# Nanobody variants against ClpS

Target, the ATP-dependent Clp protease adapter protein ClpS from Pseudomonadota: MSVFSSLYTHICFCAVFNDADSQTLEETNILTSAQIQKPPLYKIIMLNDDYTPMDFVVYVLETIFQKNNEEATKIMFQIHNTGFSVCGAFTYEIAETKKKETIELATKYQYPLQCILEKE

Starting nanobody, numbered sequentially along the chain: EVQLVESGGGLVQAGGSLRLSCAASGFIVRVYYMGWYRQAPGKQRVVVASINSAGIIKYANSVKGRFTISRDNAKNTVYLQMNSLKPEDTAVYYCARFVPLYSTEADSWGQGTQVTVSS

Co-folded model of the target and the binder:
Amino acid sequence: MSVFSSLYTHICFCAVFNDADSQTLEETNILTSAQIQKPPLYKIIMLNDDYTPMDFVVYVLETIFQKNNEEATKIMFQIHNTGFSVCGAFTYEIAETKKKETIELATKYQYPLQCILEKE
Amino acid sequence: EVQLVESGGGLVQAGGSLRLSCAASGFIVRVYYMGWYRQAPGKQRVVVASINSAGIIKYANSVKGRFTISRDNAKNTVYLQMNSLKPEDTAVYYCARFVPLYSTEADSWGQGTQVTVSS
């Protein structure tokens, strides 16, 4: 048998040692330990526009994002002055729900207010 | 705590002028829809002037051309300049912060200041 027979024997030997025995058990234990991690958080980023009123933005931050007036006003001015700000960070399902609530409320009043999600 | 404190009212002869001031605390005036309403004895209160965060101003027809609303963001204060006053302008004047989504309903207001215009 040619060089191919030697290569196949080498690959099979490496696969048996690397895939089936102690590495698999150690990687399974290591992966199990490493897989016990907190779920990732997503930032909700509110974007500036020229049409959404300041008091509406503060209202959204107070009611949907549970900010007090001082915090909500600060975030609103950051959006106005820099083009965007972070409203909070949550697990994906909660972040998506808050984004949806924000967009639905803005749409009800015909404001073009937008939010995006960004993994933290 | 949200507080609105009106001042500058008083007794004035018809044709005269007054300037009302509204000092606000607990929030930033520039952010909100702000205005003045008045209540004459035995009458319903009515909005006479308003200014929103974008600087858009509205007046009641009865005061248009005679009253001017303004604000000073550095002092967190709203003003109502009242010129060519008439006896019909006699009322208690209230500074108001309106509900964020509509300008006709206040969510906060002060104690008011009396304006009396004599014949």
């Amino acid at each position: 048998m040619s060089v191919f027979s030697s290569l196949y024997t080498h690959i099979c030997f490496c696969a048996v040692f690397n895939d089936a025995d102690s590495q698999t058990l150690e990687e399974t234990n290591i992966l199990t330990s490493a897989q016990i991690q907190k779920p990732p958080l997503y930032k909700i980023i509110m974007l500036n526009d020229d049409y959404t009123p300041m008091d509406f933005v503060v209202y959204v931050l107070e009611t949907i994002f549970q900010k007090n007036n001082e915090e909500a006003t600060k975030i609103m001015f950051q959006i106005h002055n820099t083009g965007f700000s972070v409203c909070g960070a949550f697990t994906y399902e909660i972040a998506e729900t808050k984004k949806k609530e924000t967009i639905e409320l803005a749409t009800k009043y015909q404001y073009p207010l937008q939010c995006i999600l960004e993994k933290e | 705590e949200v507080q609105l404190v009106e001042s500058g009212g008083g007794l004035v002869q018809a044709g005269g002028s007054l300037r009302l001031s509204c000092a606000a605390s607990g929030f930033i005036v520039r952010v909100y829809y702000m205005g003045w309403y008045r209540q004459a004895p035995g009458k319903q209160r009515v909005v006479v002037a308003s200014i929103n965060s974008a600087g858009i101003i509205k007046y009641a027809n009865s005061v248009k051309g005679r009253f001017t609303i303004s604000r000073d963001n550095a002092k967190n204060t709203v003003y109502l300049q009242m010129n060519s006053l008439k006896p019909e302008d006699t009322a208690v004047y209230y500074c108001a912060r309106f509900v964020p989504l509509y300008s006709t309903e206040a969510d906060s207001w002060g104690q008011g200041t009396q304006v009396t215009v004599s014949s």

All structures and binding outcomes here are computed predictions, with no measurements behind them.

Round 1. The edit is Ser53→Arg in the binder's CDR2, where the serine rests against target Met54. Think of it as a large downgrade to predicted binding. The variant has no reliable pose on ClpS. A long, charged side chain probably fits poorly where a small one meets a hydrophobic methionine.

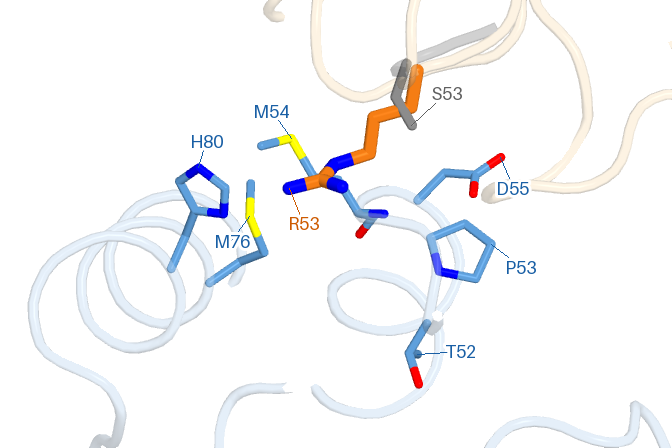
Ser53→Arg overlaid on the running best's pose near target Met54, Met76 and His80, with the old side chain gray, the new one orange and target residues blue. Only one of the repeated predictions is pictured each time, with dashes for its possible hydrogen bonds; the discussion ignores those that don't recur across predictions.

Round 2. Arg30→Gln and Tyr32→Asp in CDR1 come with Pro100→Ile in CDR3. Arg30 grazes target Met54, Tyr32 lies against target Asp55 and hydrogen-bonds to target Asn69, and Pro100 sits on target Asp55 and Tyr59. Placed in the running best, these edits shift predicted binding very unfavorably. No dependable complex emerges. An acid beside Asp55 could be repelled, but the three effects cannot be separated.

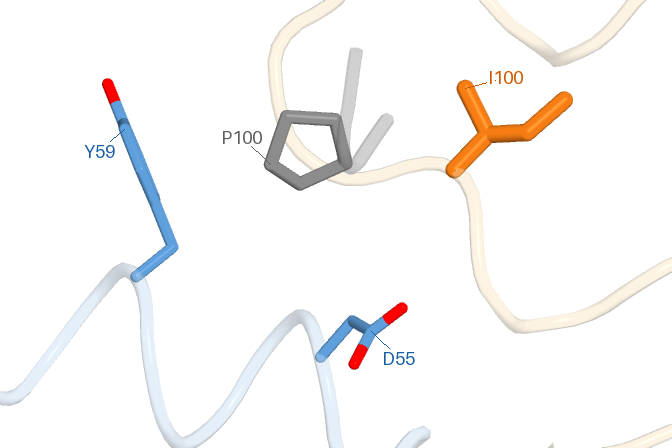
Pro100→Ile with target Asp55 and Tyr59.

Round 3. Gly26→Ser and Phe27→Met change two CDR1 residues that only brush target Asn69. The binder with this pair is predicted to underperform the running best by a wide margin. Its placement is uncertain, and such faint contacts do not explain the loss. The glycine's flexibility or the phenylalanine's ring may help shape the loop.

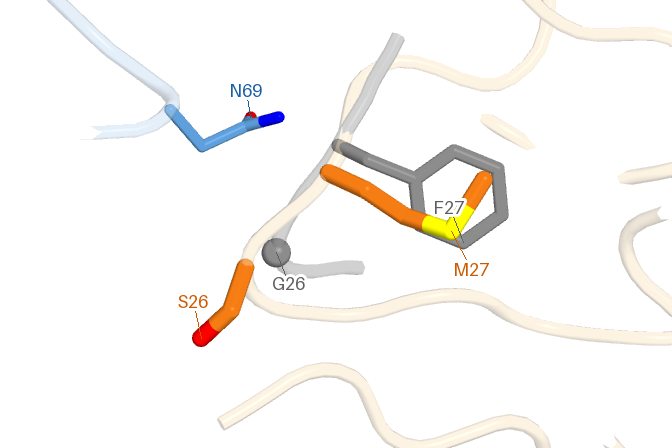
Gly26→Ser and Phe27→Met with target Asn69.

Round 4. The edits are Val31→Asn and Tyr32→Leu in CDR1. Val31 nestles among target Met54, Asp55, Met76 and Phe77 and shares a backbone-to-backbone hydrogen bond with Asp55, while Tyr32 meets target Asp55 and Asn69. Flagging this pair: predicted to be far looser than the running best. No clear binding mode remains. Asparagine would put a polar amide in a mostly hydrophobic site, and leucine cannot form a side-chain hydrogen bond, so either could contribute.

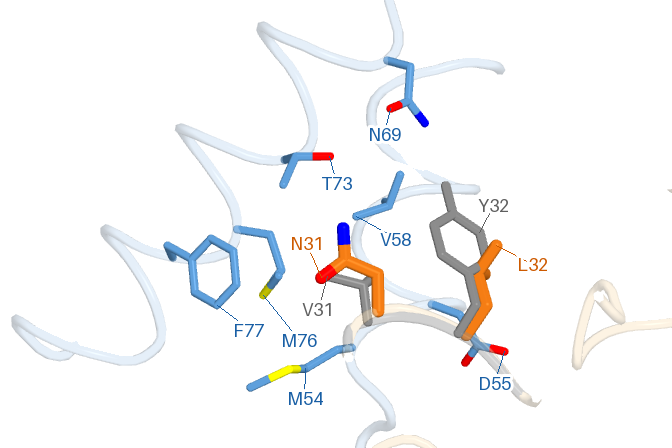
Val31→Asn and Tyr32→Leu overlaid on the running best's pose, with target Met54, Asp55, Asn69, Met76 and Phe77.

Round 5. Ser53→Ile puts a branched hydrocarbon in place of the CDR2 serine touching target Met54. The way I see it, this is a large loss for predicted binding. The variant cannot be placed with confidence. Since isoleucine and arginine both fare badly, size looks a likelier problem than charge alone.

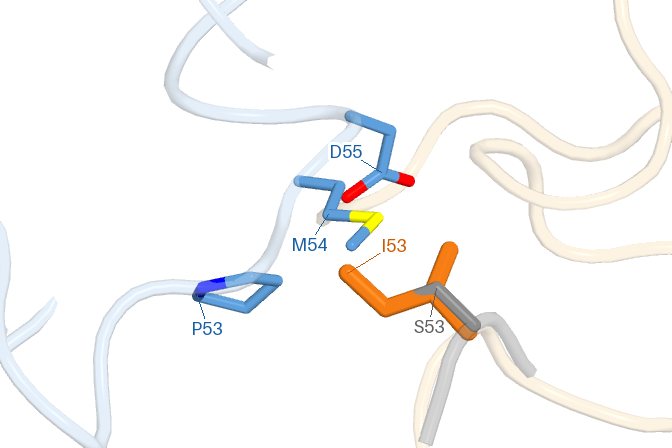
Ser53→Ile overlaid on the running best's pose, with target Pro53, Met54 and Asp55.

Round 6. Val31→Trp enlarges the CDR1 residue held among target Met54, Asp55, Met76 and Phe77. Think of it as a severe downgrade to modelled binding. There is no trustworthy pose to read contacts from. Tryptophan is hydrophobic too, so the likely trouble is fitting an indole into a space that suits valine.

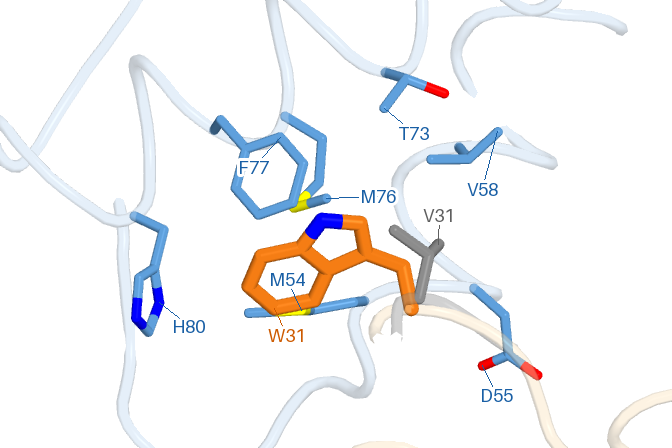
Val31→Trp overlaid on the running best's pose, with target Met54, Val58, Met76 and Phe77.

Round 7. Tyr33→Trp exchanges aromatic rings at a CDR1 position that skims target Asp55. Placed in the running best, it leaves predicted binding about where it was and is not kept. The tryptophan also just skims Asp55, suggesting an edge position with room to spare.

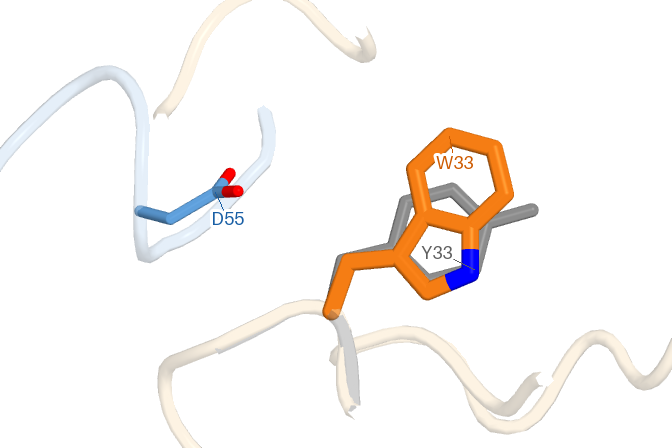
Tyr33→Trp with target Asp55.

Round 8. Gly26→Leu, Arg30→Leu and Val31→Tyr all fall in CDR1. Gly26 and Arg30 lightly touch target Asn69 and Met54, respectively, while Val31 occupies the target's methionine-lined site. The binder with these edits falls far short of the running best in predicted binding. Its pose is unresolved. An oversized ring at position 31 would agree with round 6, though the leucines may also cost something.

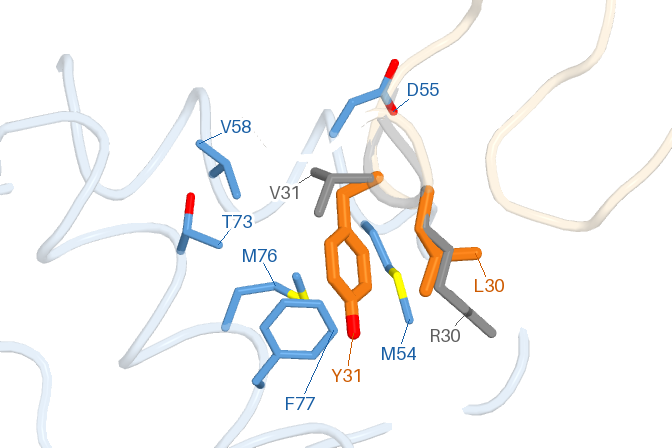
Val31→Tyr and Arg30→Leu overlaid on the running best's pose, with target Met54, Asp55, Met76 and Phe77.

Round 9. Tyr32→Asn shortens the CDR1 residue that leans on target Asp55 and hydrogen-bonds to target Asn69. Flagging this edit: expected to be looser than the running best. No firm pose results. Asparagine can still form hydrogen bonds, but probably lacks the reach and packing surface of tyrosine.

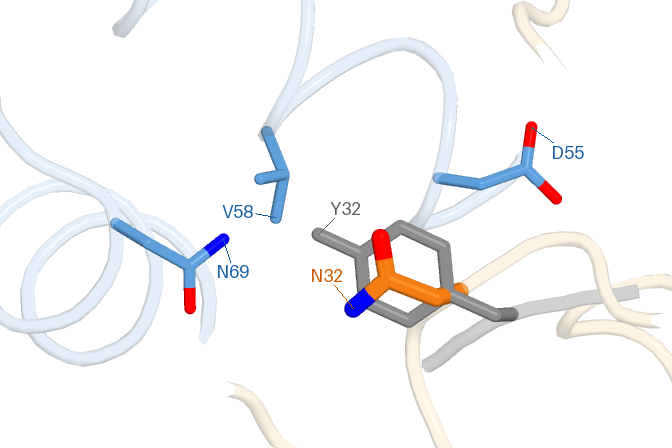
Tyr32→Asn with target Asp55, Val58 and Asn69.

Round 10. Phe27→His in CDR1 accompanies Ser53→Phe in CDR2. Phe27 has a glancing contact with target Asn69, and Ser53 sits against target Met54. The way I see it, the pair is a heavy loss for computed binding. The binder's position on ClpS is again uncertain. Crowding at position 53 would match rounds 1 and 5, but the histidine's share is unknown.

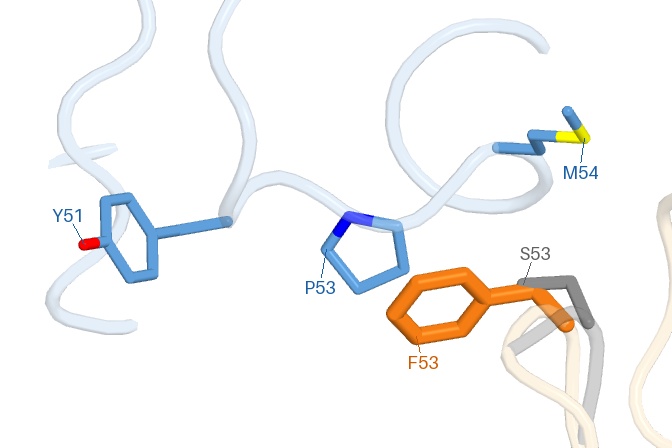
Ser53→Phe overlaid on the running best's pose, with target Tyr51, Pro53 and Met54.

Round 11. The edits are Tyr33→Arg in CDR1, Lys58→Asn in CDR2 and Leu101→Phe in CDR3. Tyr33 grazes target Asp55, Lys58 has no lasting target contact, and Leu101 lies against target Phe56 and Tyr109. Think of this set as an upgrade to predicted binding, with all three edits entering the running best. Phe101 keeps both partners and adds target Tyr59, while Arg33 only grazes Asp55 and Asn58 stays off the target. Fuller aromatic packing is a plausible reason, as is a positive charge near Asp55, but neither is isolated here.

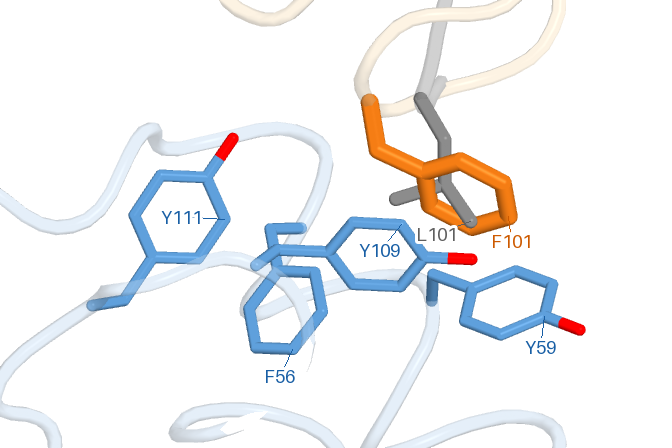
Leu101→Phe with target Phe56, Tyr59, Tyr109 and Tyr111.

Round 12. Arg33→His in CDR1 comes with Pro100→Tyr in CDR3. Arg33 just reaches target Asp55, and Pro100 rests on target Asp55 and Tyr59. Placed in the running best, the pair shifts predicted binding sharply for the worse. No convincing complex is obtained. As in round 2, replacing proline may loosen the loop or crowd the target helix, although neither round changes it alone.

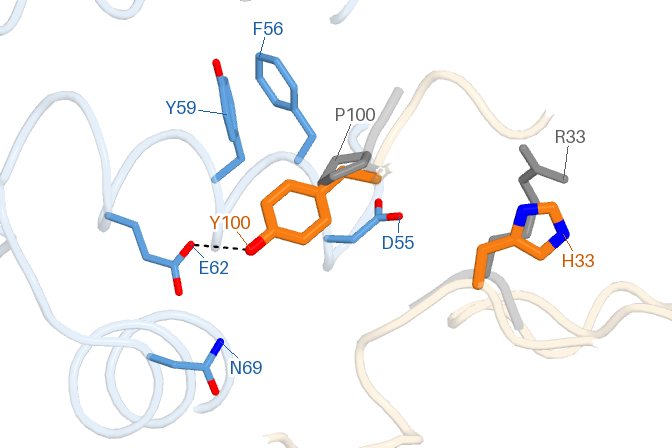
Pro100→Tyr and Arg33→His with target Asp55, Phe56 and Tyr59.

Round 13. Tyr102→Ser trims a CDR3 ring that makes only marginal contact with target Tyr109. The binder with this edit is predicted to outbind the running best, and replaces it. Ser102 has no persistent target contact, so the contacts do not explain the gain. A smaller neighbour may let binder Phe101 settle more easily.

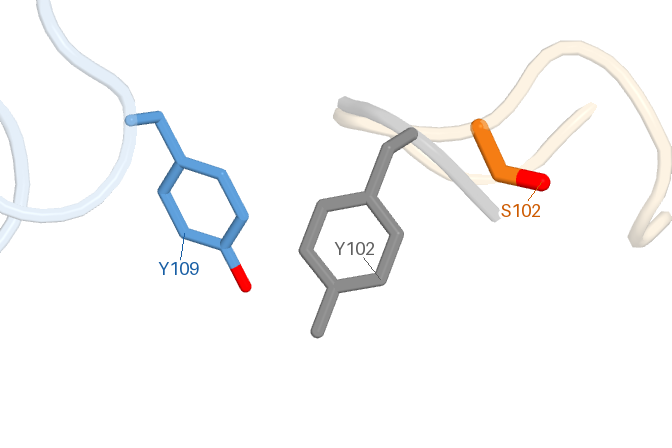
Tyr102→Ser with target Tyr109.

Round 14. Arg33→Ala removes length and charge from the CDR1 residue brushing target Asp55. Flagging this edit: modelled as looser than the running best, so arginine stays. Ala33 still brushes Asp55, but binder Val31 loses a contact with target Val58 that the running best has by now. Tyrosine, tryptophan and arginine are all accommodated at position 33, so a large side chain may help seat the loop. Lost attraction to Asp55 could also matter.

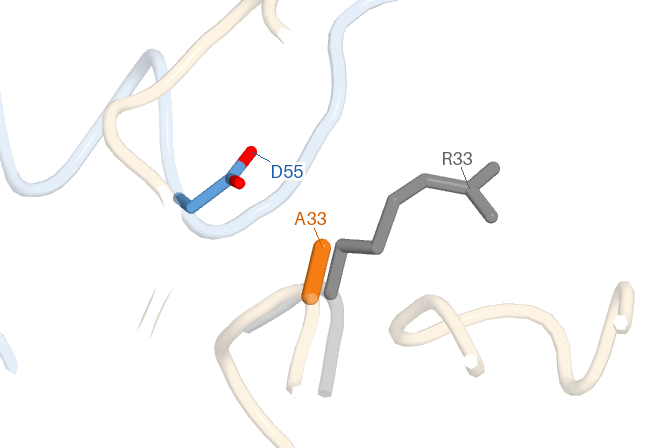
Arg33→Ala with target Asp55.

Round 15. Arg30→Ile, Val31→Arg and Tyr32→Ser change three consecutive CDR1 residues. Arg30 skirts target Met54, Phe77 and His80. Val31 contacts target Met54, Asp55, Val58, Met76 and Phe77, and Tyr32 spans target Asp55 and Asn69. The way I see it, the trio is a major loss for predicted binding. No reliable pose survives. Burying a charge at position 31 and shortening position 32 are both plausible causes.

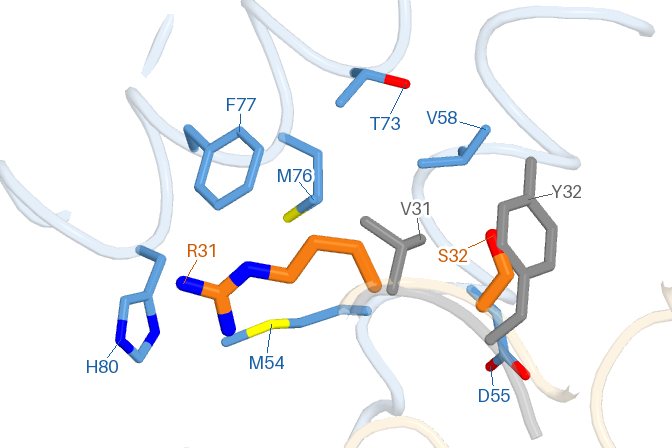
Val31→Arg and Tyr32→Ser with target Met54, Asp55, Val58, Met76 and Phe77.

Round 16. Tyr32→Phe removes only the hydroxyl from the CDR1 residue that lies on target Asp55 and hydrogen-bonds to target Asn69. Think of it as a steep downgrade to predicted binding. Even with the ring retained, the pose is undetermined. The hydroxyl appears to matter, probably through the bond to Asn69, and round 9 suggests that a polar group on a shorter side chain is no substitute.

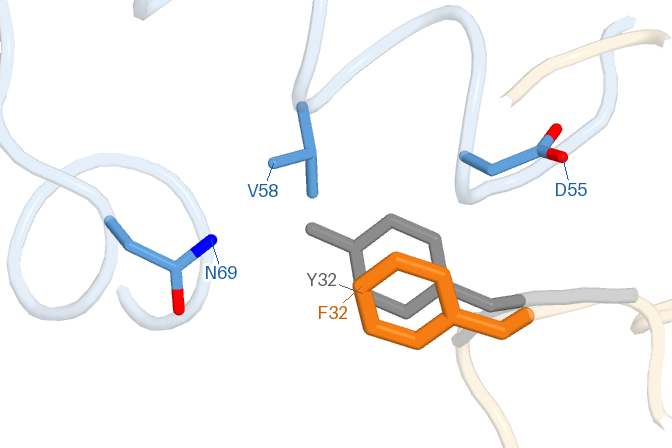
Tyr32→Phe with target Asp55, Val58 and Asn69.

Round 17. Phe101→Ile replaces the CDR3 ring set against target Phe56, Tyr59 and Tyr109. Placed in the running best, it leaves computed binding roughly unchanged, and phenylalanine stays. Ile101 reaches the same three partners, although binder Val31 loses touch with target Val58. This patch seems to accept hydrophobic bulk with or without a ring, which cautions against crediting aromaticity for round 11.

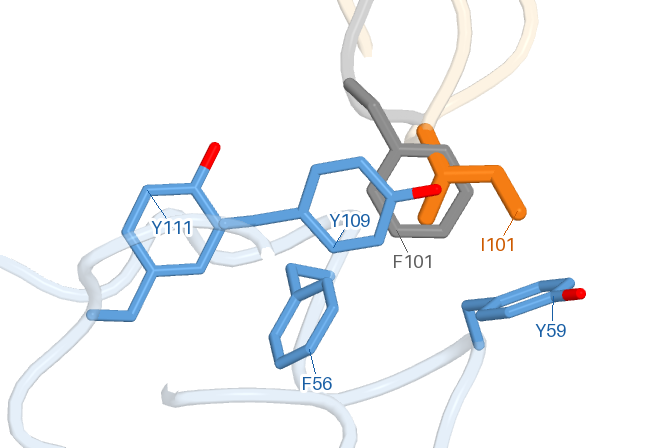
Phe101→Ile with target Phe56, Tyr59, Tyr109 and Tyr111.

Round 18. Ile28→Val in CDR1 is paired with Thr104→Asp in CDR3. Ile28 presses against target Thr73, and Thr104 makes no consistent target contact. The binder with these edits is predicted to outbind the running best, and both are kept. Val28 still meets Thr73 and Asp104 remains off the target, so the contacts leave the gain unexplained. A neater fit at position 28 or an indirect effect of the new charge is possible.

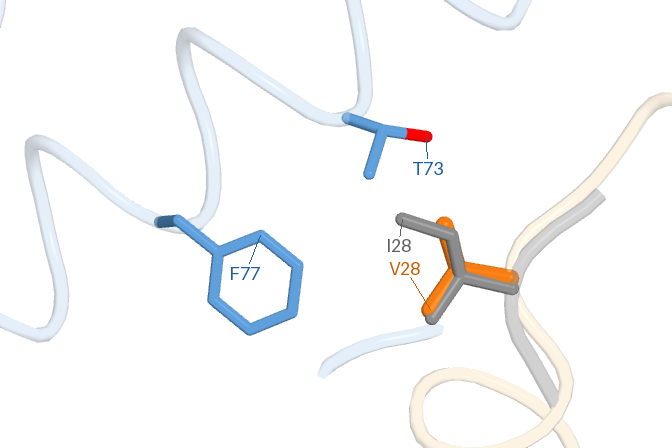
Ile28→Val with target Thr73 and Phe77.

The overall best carries Ile28→Val, Tyr33→Arg, Lys58→Asn, Leu101→Phe, Tyr102→Ser and Thr104→Asp. It has a confidently modelled interface and is predicted to bind far better than the starting nanobody.

Its sequence: EVQLVESGGGLVQAGGSLRLSCAASGFVVRVYRMGWYRQAPGKQRVVVASINSAGIINYANSVKGRFTISRDNAKNTVYLQMNSLKPEDTAVYYCARFVPFSSDEADSWGQGTQVTVSS

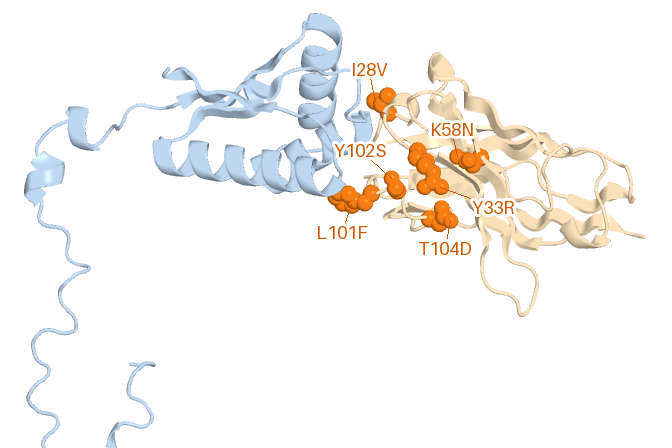
The whole final complex, with ClpS pale blue, the nanobody pale orange and the side chains that differ from the start as orange spheres.

Against this largely helical face of ClpS, the predictions favor an interface carried by binder positions 28, 31, 32, 53, 100 and 101. Position 31 wants a compact hydrophobic residue, here valine, tucked among target Met54, Val58, Met76 and Phe77 with its backbone bonded to target Asp55. Position 32 wants tyrosine, which both covers Asp55 and hydrogen-bonds to target Asn69. Position 53 is best left as a small serine beside target Met54, and a small branched residue at 28 suits target Thr73. In CDR3, phenylalanine or isoleucine at 101 covers target Phe56, Tyr59 and Tyr109. Proline is the safer choice at 100, though that evidence comes only from combined edits.

At the binder's rim, the predictions favor arginine over alanine at 33 and serine over tyrosine at 102. They argue against enlarging position 53, shortening Tyr32 or removing its hydroxyl, and placing a large ring at 31. Combined edits also suggest avoiding polar or charged residues at 31 and leaving the Gly26–Phe27 pair intact, even though it scarcely contacts the target.